The target is the Activator of Hsp90 ATPase homologue 1/2-like C-terminal domain-containing protein from Pseudomonadota.

Target sequence: MATLYHQLMINAPAAKVFQALSTIEGIGSWWDTPKAGEHEQLAAWLFEPGAGHDVLIMAVDESVPNSRILWRCVSEHEQSSPASAWFGTGIVFELAANADKTMLEFRHAGWDESNRYLGFCNFQWAMSLKALKDYCERR

Starting minibinder sequence: GERYFYTIFFQILNDPEDLQKQEEFIDFLYSFFEKKGLPHDILVVRIKYDDGTIDVEIDIEVEDL

In silico complex, binder last:
């Protein structure tokens, strides 16, 4: 099992970073735009990658304002899809206020360490989190 | 200003001593660039494996004035 980890300083208040991670408009500004839904009575984000047959579903297991968000992948995908690596994995955003800035600690845990998409997803998270930083730092 | 990119790659053990030394190194990098007044972004990328190893990559973008 492997865990992907990213850490970066965002020059914005924790409340702004939290809104970027917890709203449709916010998430869609740095990543893919979700639809709101539910999974087993939990709030969930639904991401449609274009075909409509292969929806990525991220259950929101935890959302603590300005502090912590936990997403869990509950959708299954065919092995030819990069999203197939995500089933049963969890994504954690931890925010620590540092004066008027936020230290973001990101984790994507539960990977099969032999999965062929591990390195590709790690690279994609680096790019996406830089986009999150850029979005949050706009005036 | 010119922008420079640095990548530092190393492997550590998943134990408290190695994790703390890595955190101290990251703090040193922030402090080093802050003291020089150089605009910088630091991204720490890690992969933690079940065998007790951690791959660490530190990506640094810095602007020279």

All structures and effects described here are computed predictions, not measurements, and real binding may differ.

## Mutant 1: Val44→Ile

Val44, in the binder's second strand, lies against target Gln7 and pairs with it through backbone hydrogen bonding. Changing it to isoleucine is predicted to weaken binding. The mutant has no reliably modelled position on the target, so its contacts cannot be read, but there may be little room for the extra carbon. The parent sequence, meaning the best design so far, is kept.

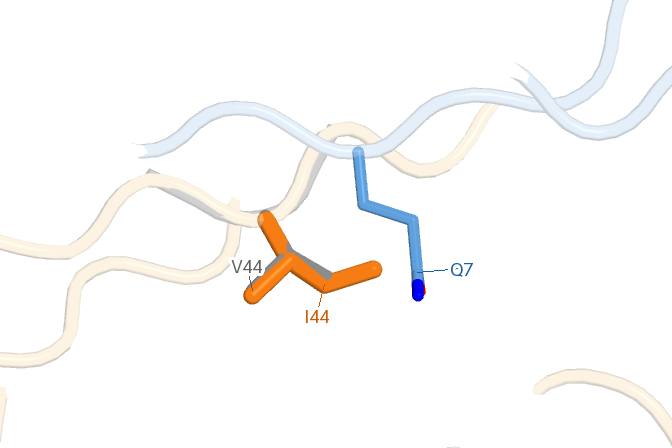
Val44→Ile beside target Gln7, with the old side chain in gray, the new one in orange and the target in blue. Only one of the repeated predictions is pictured each time, with dashes for its possible hydrogen bonds; the description keeps to bonds found in a majority of the models.

## Mutant 2: Val45→Leu

The next binder residue, Val45, rests against target His6. Leucine here is expected to leave affinity about the same. It keeps the His6 contact and reaches target Ala126. Elsewhere, binder Arg46 trades its side-chain hydrogen bond to target Tyr5 for a salt bridge with target Glu105, binder Lys48 meets Tyr5, and binder Asp50 approaches the similarly charged target Glu113. These gains and losses may cancel, and the change is not carried forward.

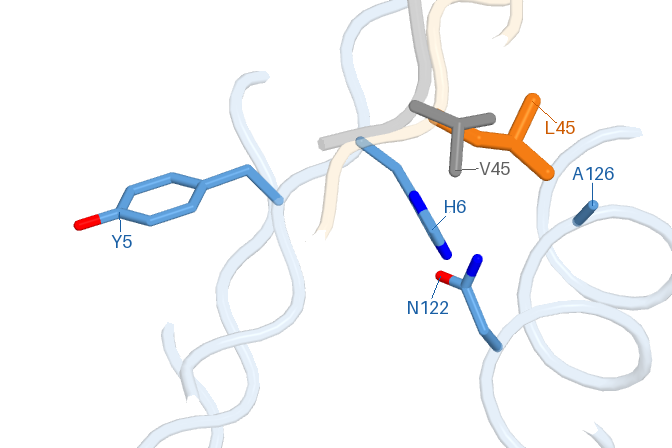
Val45→Leu with target Tyr5, His6, Asn122 and Ala126.

## Mutant 3: Ile47→Met

Binder Ile47, also in the second strand, touches Leu4 in a target strand and Asn122 in a target helix. Methionine is expected to reduce affinity, and isoleucine stays. No dependable complex emerges. A flexible, unbranched side chain may support the strand less well than β-branched isoleucine.

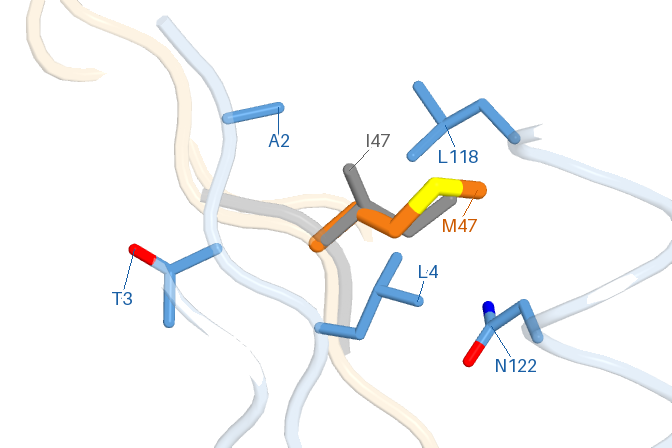
Ile47→Met among target residues including Leu4, Leu118 and Asn122.

## Mutant 4: Ile26→Ala

Ile26, in the binder's first helix, only grazes target Gln7. Trimming it to alanine is predicted to weaken binding, so the change is dropped. The binder's placement becomes uncertain. With so little direct contact to lose, the cause may be poorer packing within the binder itself.

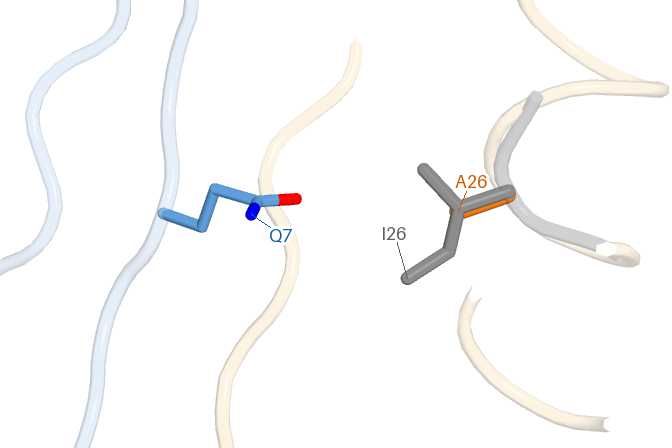
Ile26→Ala near target Gln7.

## Mutant 5: Ile26→Leu

Leucine keeps the size of binder Ile26 but branches differently, at the same marginal contact with target Gln7. This change is also expected to reduce affinity, and the bound arrangement is again unclear. The pair of results suggests that isoleucine's shape matters as well as its bulk, and Ile26 is retained.

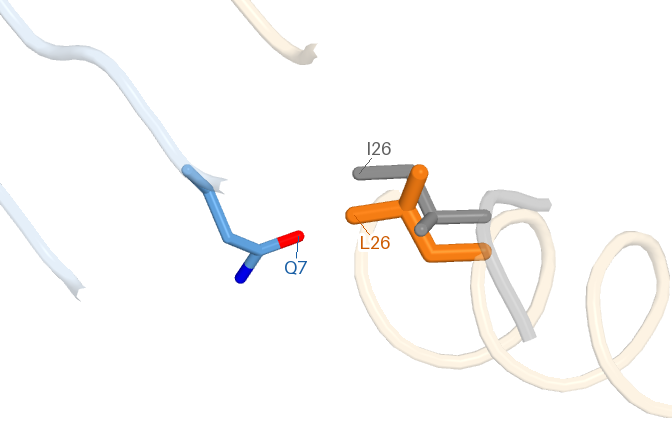
Ile26→Leu near target Gln7.

## Mutant 6: Arg46→Val

Arg46, in the binder's second strand, pairs with the backbone of target Tyr5, lies against that residue and hydrogen-bonds to its side chain. Substituting valine is predicted to weaken binding and is not adopted. The complex cannot be modelled with confidence. Although valine generally suits strands, it probably lacks the reach to cover the tyrosine ring.

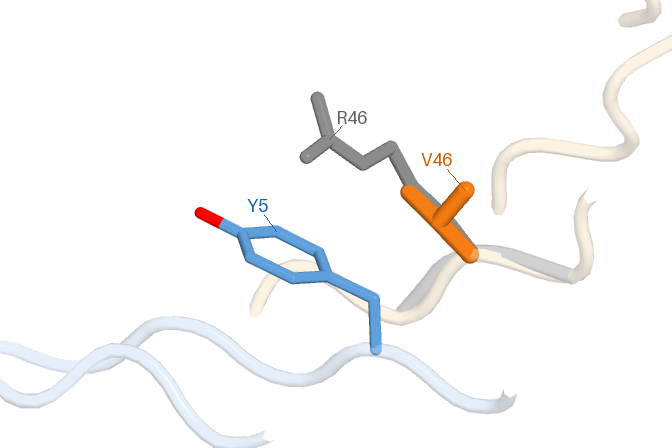
Arg46→Val beside target Tyr5.

## Mutant 7: Asp50→Ile

In the loop after the second strand, binder Asp50 touches target Met1 and hydrogen-bonds to its backbone through both main chain and side chain. Isoleucine is expected to reduce affinity, so aspartate remains. There is no trustworthy bound structure, but a hydrocarbon side chain cannot form hydrogen bonds and may also suit the loop poorly.

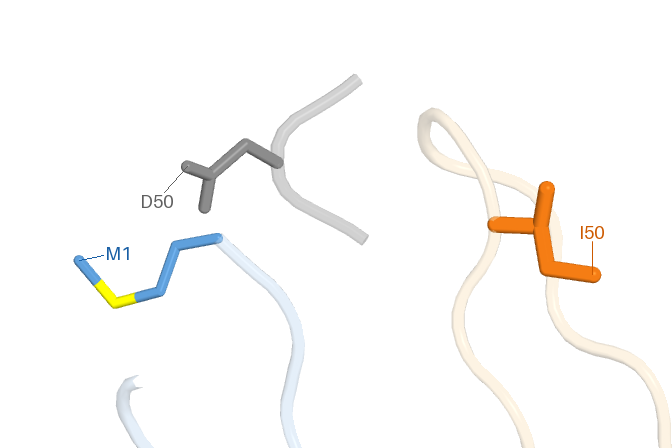
Asp50→Ile laid onto the parent's pose, beside target Met1.

## Mutant 8: Ile47→Asn

Asparagine puts a small polar amide where binder Ile47 meets target Leu4 and Asn122. The change is predicted to weaken binding and is set aside. The binder finds no well-defined position, plausibly because it loses nonpolar contact with Leu4 and gains a residue less inclined to form strands.

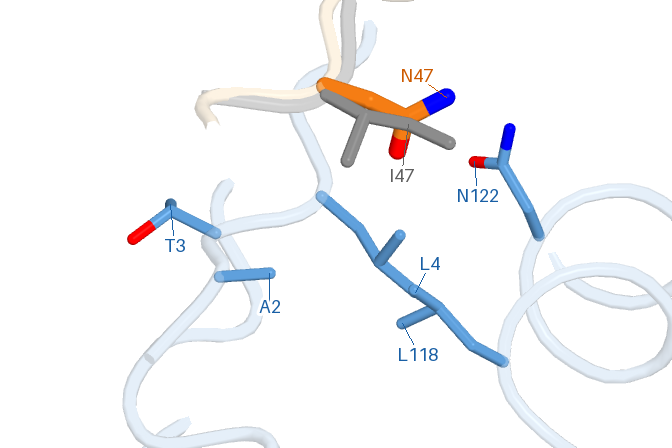
Ile47→Asn laid onto the parent's pose, near target Leu4, Leu118 and Asn122.

## Mutant 9: Val45→Tyr

Here an aromatic ring replaces binder Val45, the neighbour of target His6. Tyrosine is expected to reduce affinity, leaving the parent sequence as it is. How the mutant docks is unresolved. A site that accepts leucine may still be too tight for a large, rigid ring.

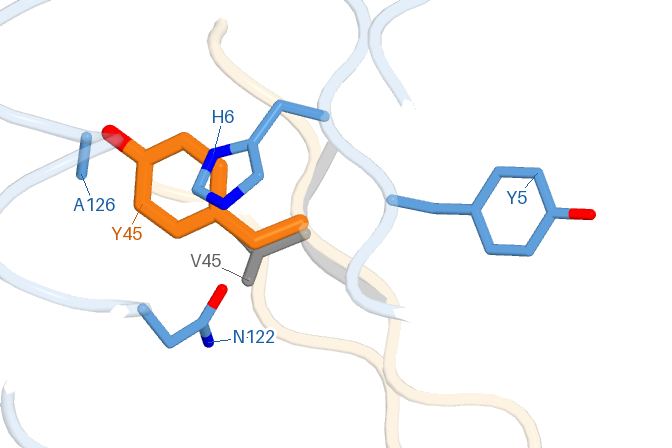
Val45→Tyr with target Tyr5, His6, Asn122 and Ala126.

## Mutant 10: Ile47→Glu

Glutamate brings a negative charge to the spot where binder Ile47 contacts target Leu4 and Asn122. It is predicted to weaken binding. No convincing complex results, perhaps because stripping water from a carboxylate beside a leucine is costly. Isoleucine is kept, having outperformed flexible, polar and charged replacements.

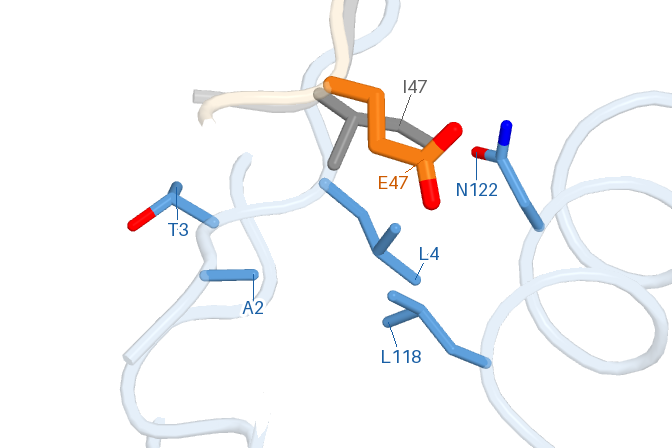
Ile47→Glu laid onto the parent's pose, near target Leu4, Leu118 and Asn122.

## Mutant 11: Lys48→Arg

Lys48, in the binder's second strand, engages target Thr3 through backbone hydrogen bonding alone. Arginine, which keeps the positive charge on a larger group, is expected to reduce affinity and is not retained. The binding mode is uncertain, but a bulkier cation may sit badly near target Arg107.

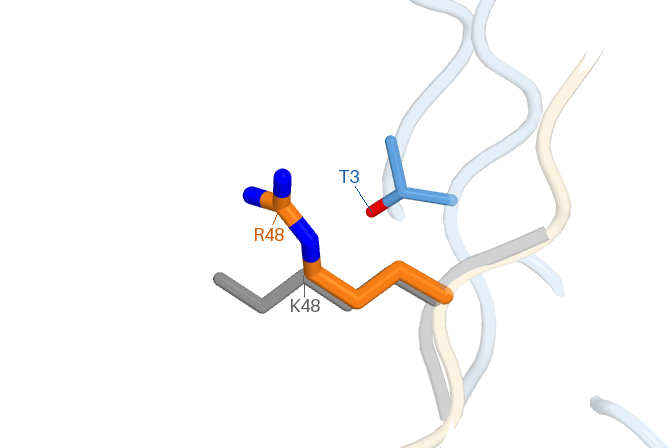
Lys48→Arg beside target Thr3.

## Mutant 12: Asp41→Glu

Asp41, early in the binder's second strand, forms a salt bridge with Lys133 on a target helix. Lengthening it to glutamate is predicted to weaken binding, so Asp41 stays. The mutant cannot be placed reliably. Since the charge is conserved, the salt bridge may depend on the shorter side chain's geometry.

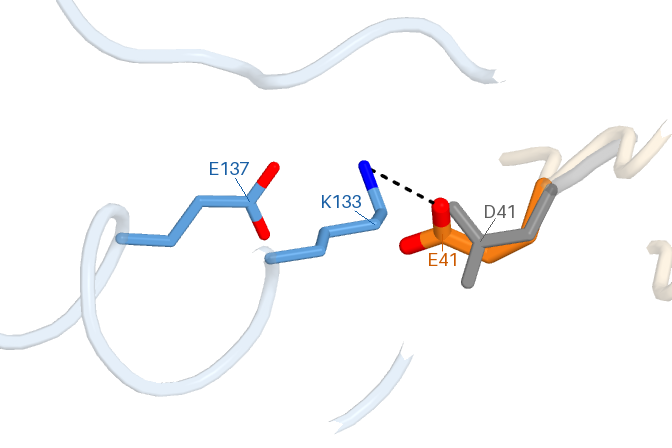
Asp41→Glu with target Lys133 and Glu137.

## Mutant 13: Tyr30→Ile

From the binder's first helix, Tyr30 leans on target Met9. The change to isoleucine is expected to reduce affinity and is discarded. No clear interface is modelled. Aromatic rings often pack well with methionine, and the shorter isoleucine may fail to span the gap.

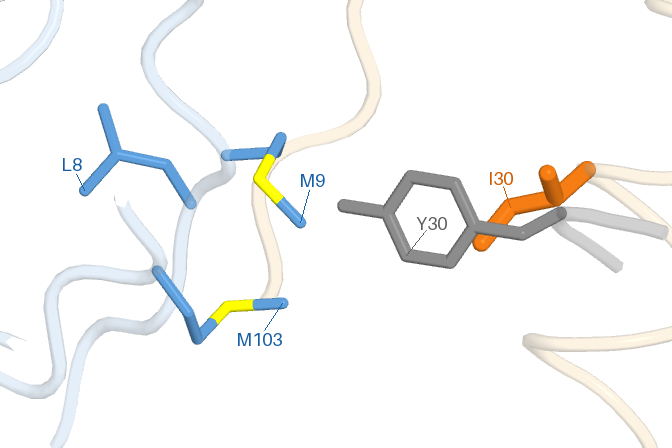
Tyr30→Ile with target Leu8, Met9 and Met103.

## Mutant 14: Lys48→Glu

This change reverses the charge of binder Lys48, whose only contact is its backbone pairing with target Thr3. Glutamate is predicted to strengthen binding greatly, and the mutant becomes the parent sequence.

The contacts do not explain the gain. Glu48 keeps the same backbone pairing, while binder Leu43 loses touch with target Ala126, and binder Arg46 gives up its side-chain hydrogen bond to target Tyr5 and comes close to target Arg107. One plausible reason is longer-range electrostatics. Near these arginines, an acid may be more welcome than lysine or arginine, even without a salt bridge.

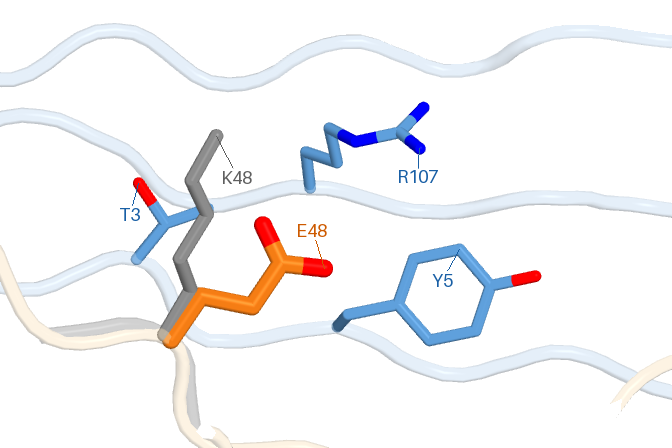
Lys48→Glu with target Thr3, Tyr5 and Arg107.

## Mutant 15: Val45→Gln

With Glu48 in place, binder Val45, which lies against target His6, changes to glutamine. This is expected to reduce affinity sharply, and the parent sequence stands. Gln45 still touches His6, so the contacts offer no explanation. Possibly its long polar side chain is partly buried without a hydrogen-bond partner, a cost that leucine would not pay.

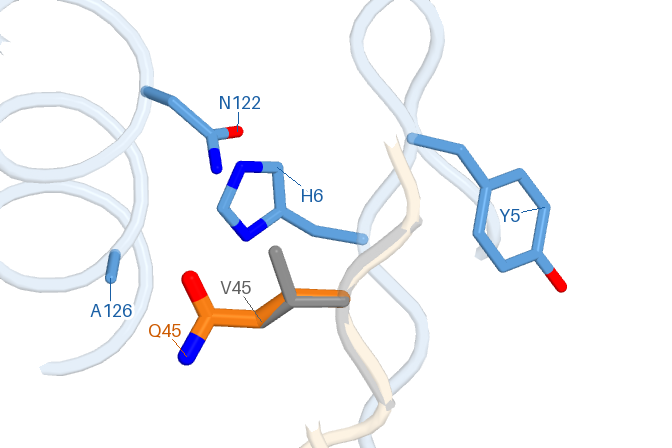
Val45→Gln with target Tyr5, His6, Asn122 and Ala126.

## Mutant 16: Val45→Ser

Serine places a small hydroxyl-bearing side chain where binder Val45 touches target His6. The change is predicted to strengthen binding, and it joins Glu48 in the parent sequence.

Ser45 hydrogen-bonds to His6. Along the binder, Asp41 now lies against target Lys133, Leu43 regains target Ala126, and the backbone of Asp50 hydrogen-bonds to target Glu113. A short side chain with a satisfied polar group probably lets the strand settle more closely. Polarity alone seems insufficient, given the result with glutamine.

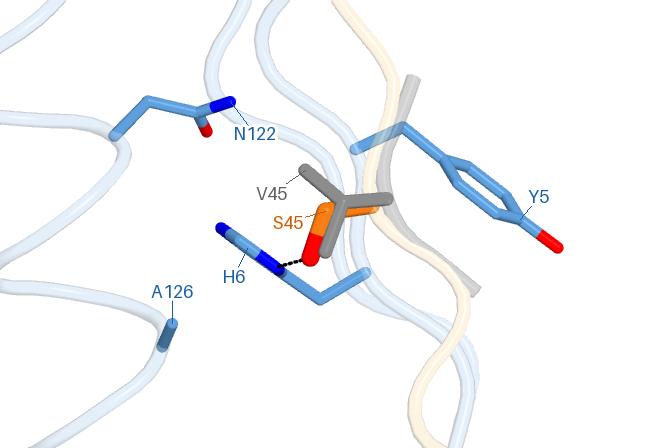
Val45→Ser with target Tyr5, His6, Asn122 and Ala126.

## Mutant 17: Phe9→Val

Phe9, in the binder's first strand, makes no lasting contact with the target. With valine in its place, predicted binding is essentially unchanged. Val9 does not engage the target either, which likely explains the tolerance. The parent sequence keeps phenylalanine.

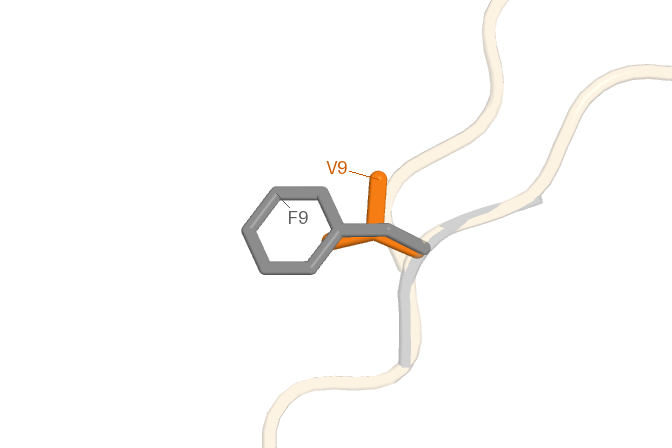
Phe9→Val, with no target residue close enough to be drawn.

## Mutant 18: Asp50→Glu

Binder Asp50 now touches and hydrogen-bonds to target Met1, while its backbone bonds to target Glu113. Extending it to glutamate is expected to have little effect on affinity, and the change is not kept. Glu50 preserves the hydrogen bonds but loses the packing against Met1 and brings its charge near Glu113. Hydrogen bonding may therefore matter more than exact length here. That fits the isoleucine result, although that mutant has a different parent sequence.

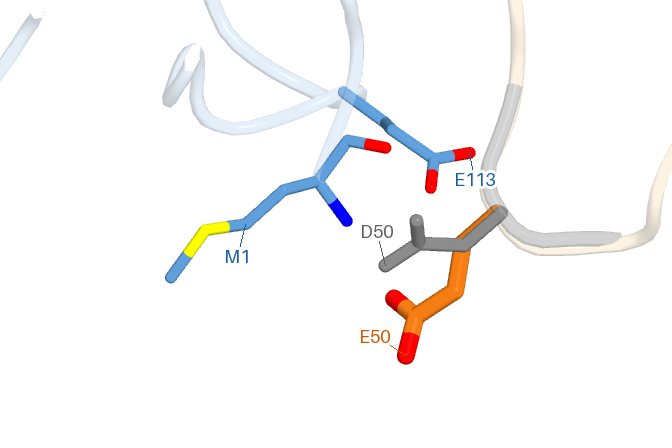
Asp50→Glu with target Met1 and Glu113.

## Mutant 19: Ser45→Asp

Aspartate substitutes a carboxylate for the hydroxyl through which binder Ser45 bonds to target His6. It is predicted to weaken binding severely, so serine is retained. The mutant has no credible bound arrangement. Burying a charge in this confined site is a likely penalty, and aspartate's low preference for strands may add to it.

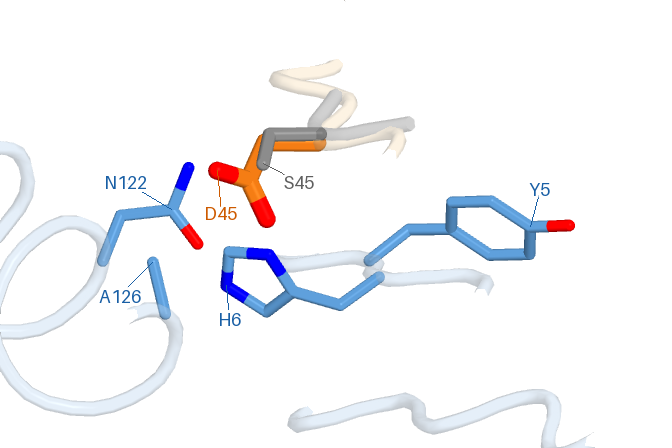
Ser45→Asp laid onto the parent's pose, with target Tyr5, His6, Asn122 and Ala126.

## What the predictions favor

The best design is Val45→Ser/Lys48→Glu. Together these changes are expected to enhance affinity greatly over the starting sequence, and the interface is modelled with confidence.

Final sequence: GERYFYTIFFQILNDPEDLQKQEEFIDFLYSFFEKKGLPHDILVSRIEYDDGTIDVEIDIEVEDL

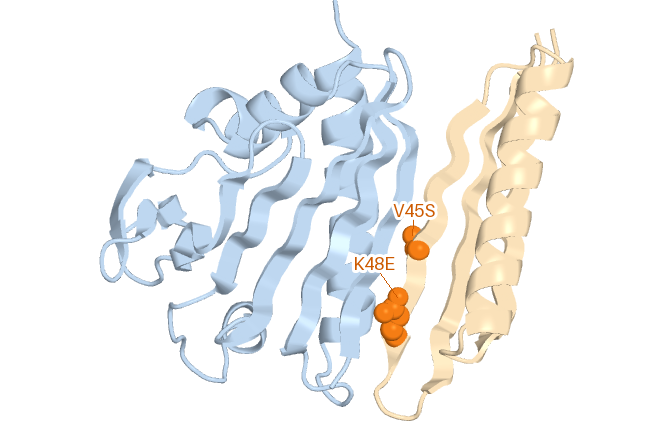
The whole final complex, with the target in pale blue, the binder in pale orange and the Val45→Ser/Lys48→Glu side chains as orange spheres.

The predictions favor a binder strand that pairs with the target's N-terminal segment. The backbones of binder residues 44, 46, 48 and 50 bond to target Gln7, Tyr5, Thr3 and Met1, respectively. In this row, the preferred side chains are a compact valine at 44, a long arginine against the tyrosine at 46, glutamate in place of a positive charge at 48, and either acidic residue at 50.

The alternating binder positions favor a short acid at 41 for target Lys133, a small neutral hydroxyl at 45 for target His6, and a branched, nonpolar isoleucine at 47 for target Leu4. Binder Leu43 and Tyr49 contact target Ala126 and Glu113, respectively, though no alternatives are tested. From the binder's helix, the ring of Tyr30 covers target Met9 and Met103, and position 26 does best as isoleucine.

The predictions argue against glutamine, aspartate or tyrosine at binder position 45, a polar or flexible residue at 47, a cation at 48, and isoleucine at 50. Even conservative changes at 26, 41 and 44 are disfavored, although these are tested only in the starting sequence, whose modelled binding is easily disrupted.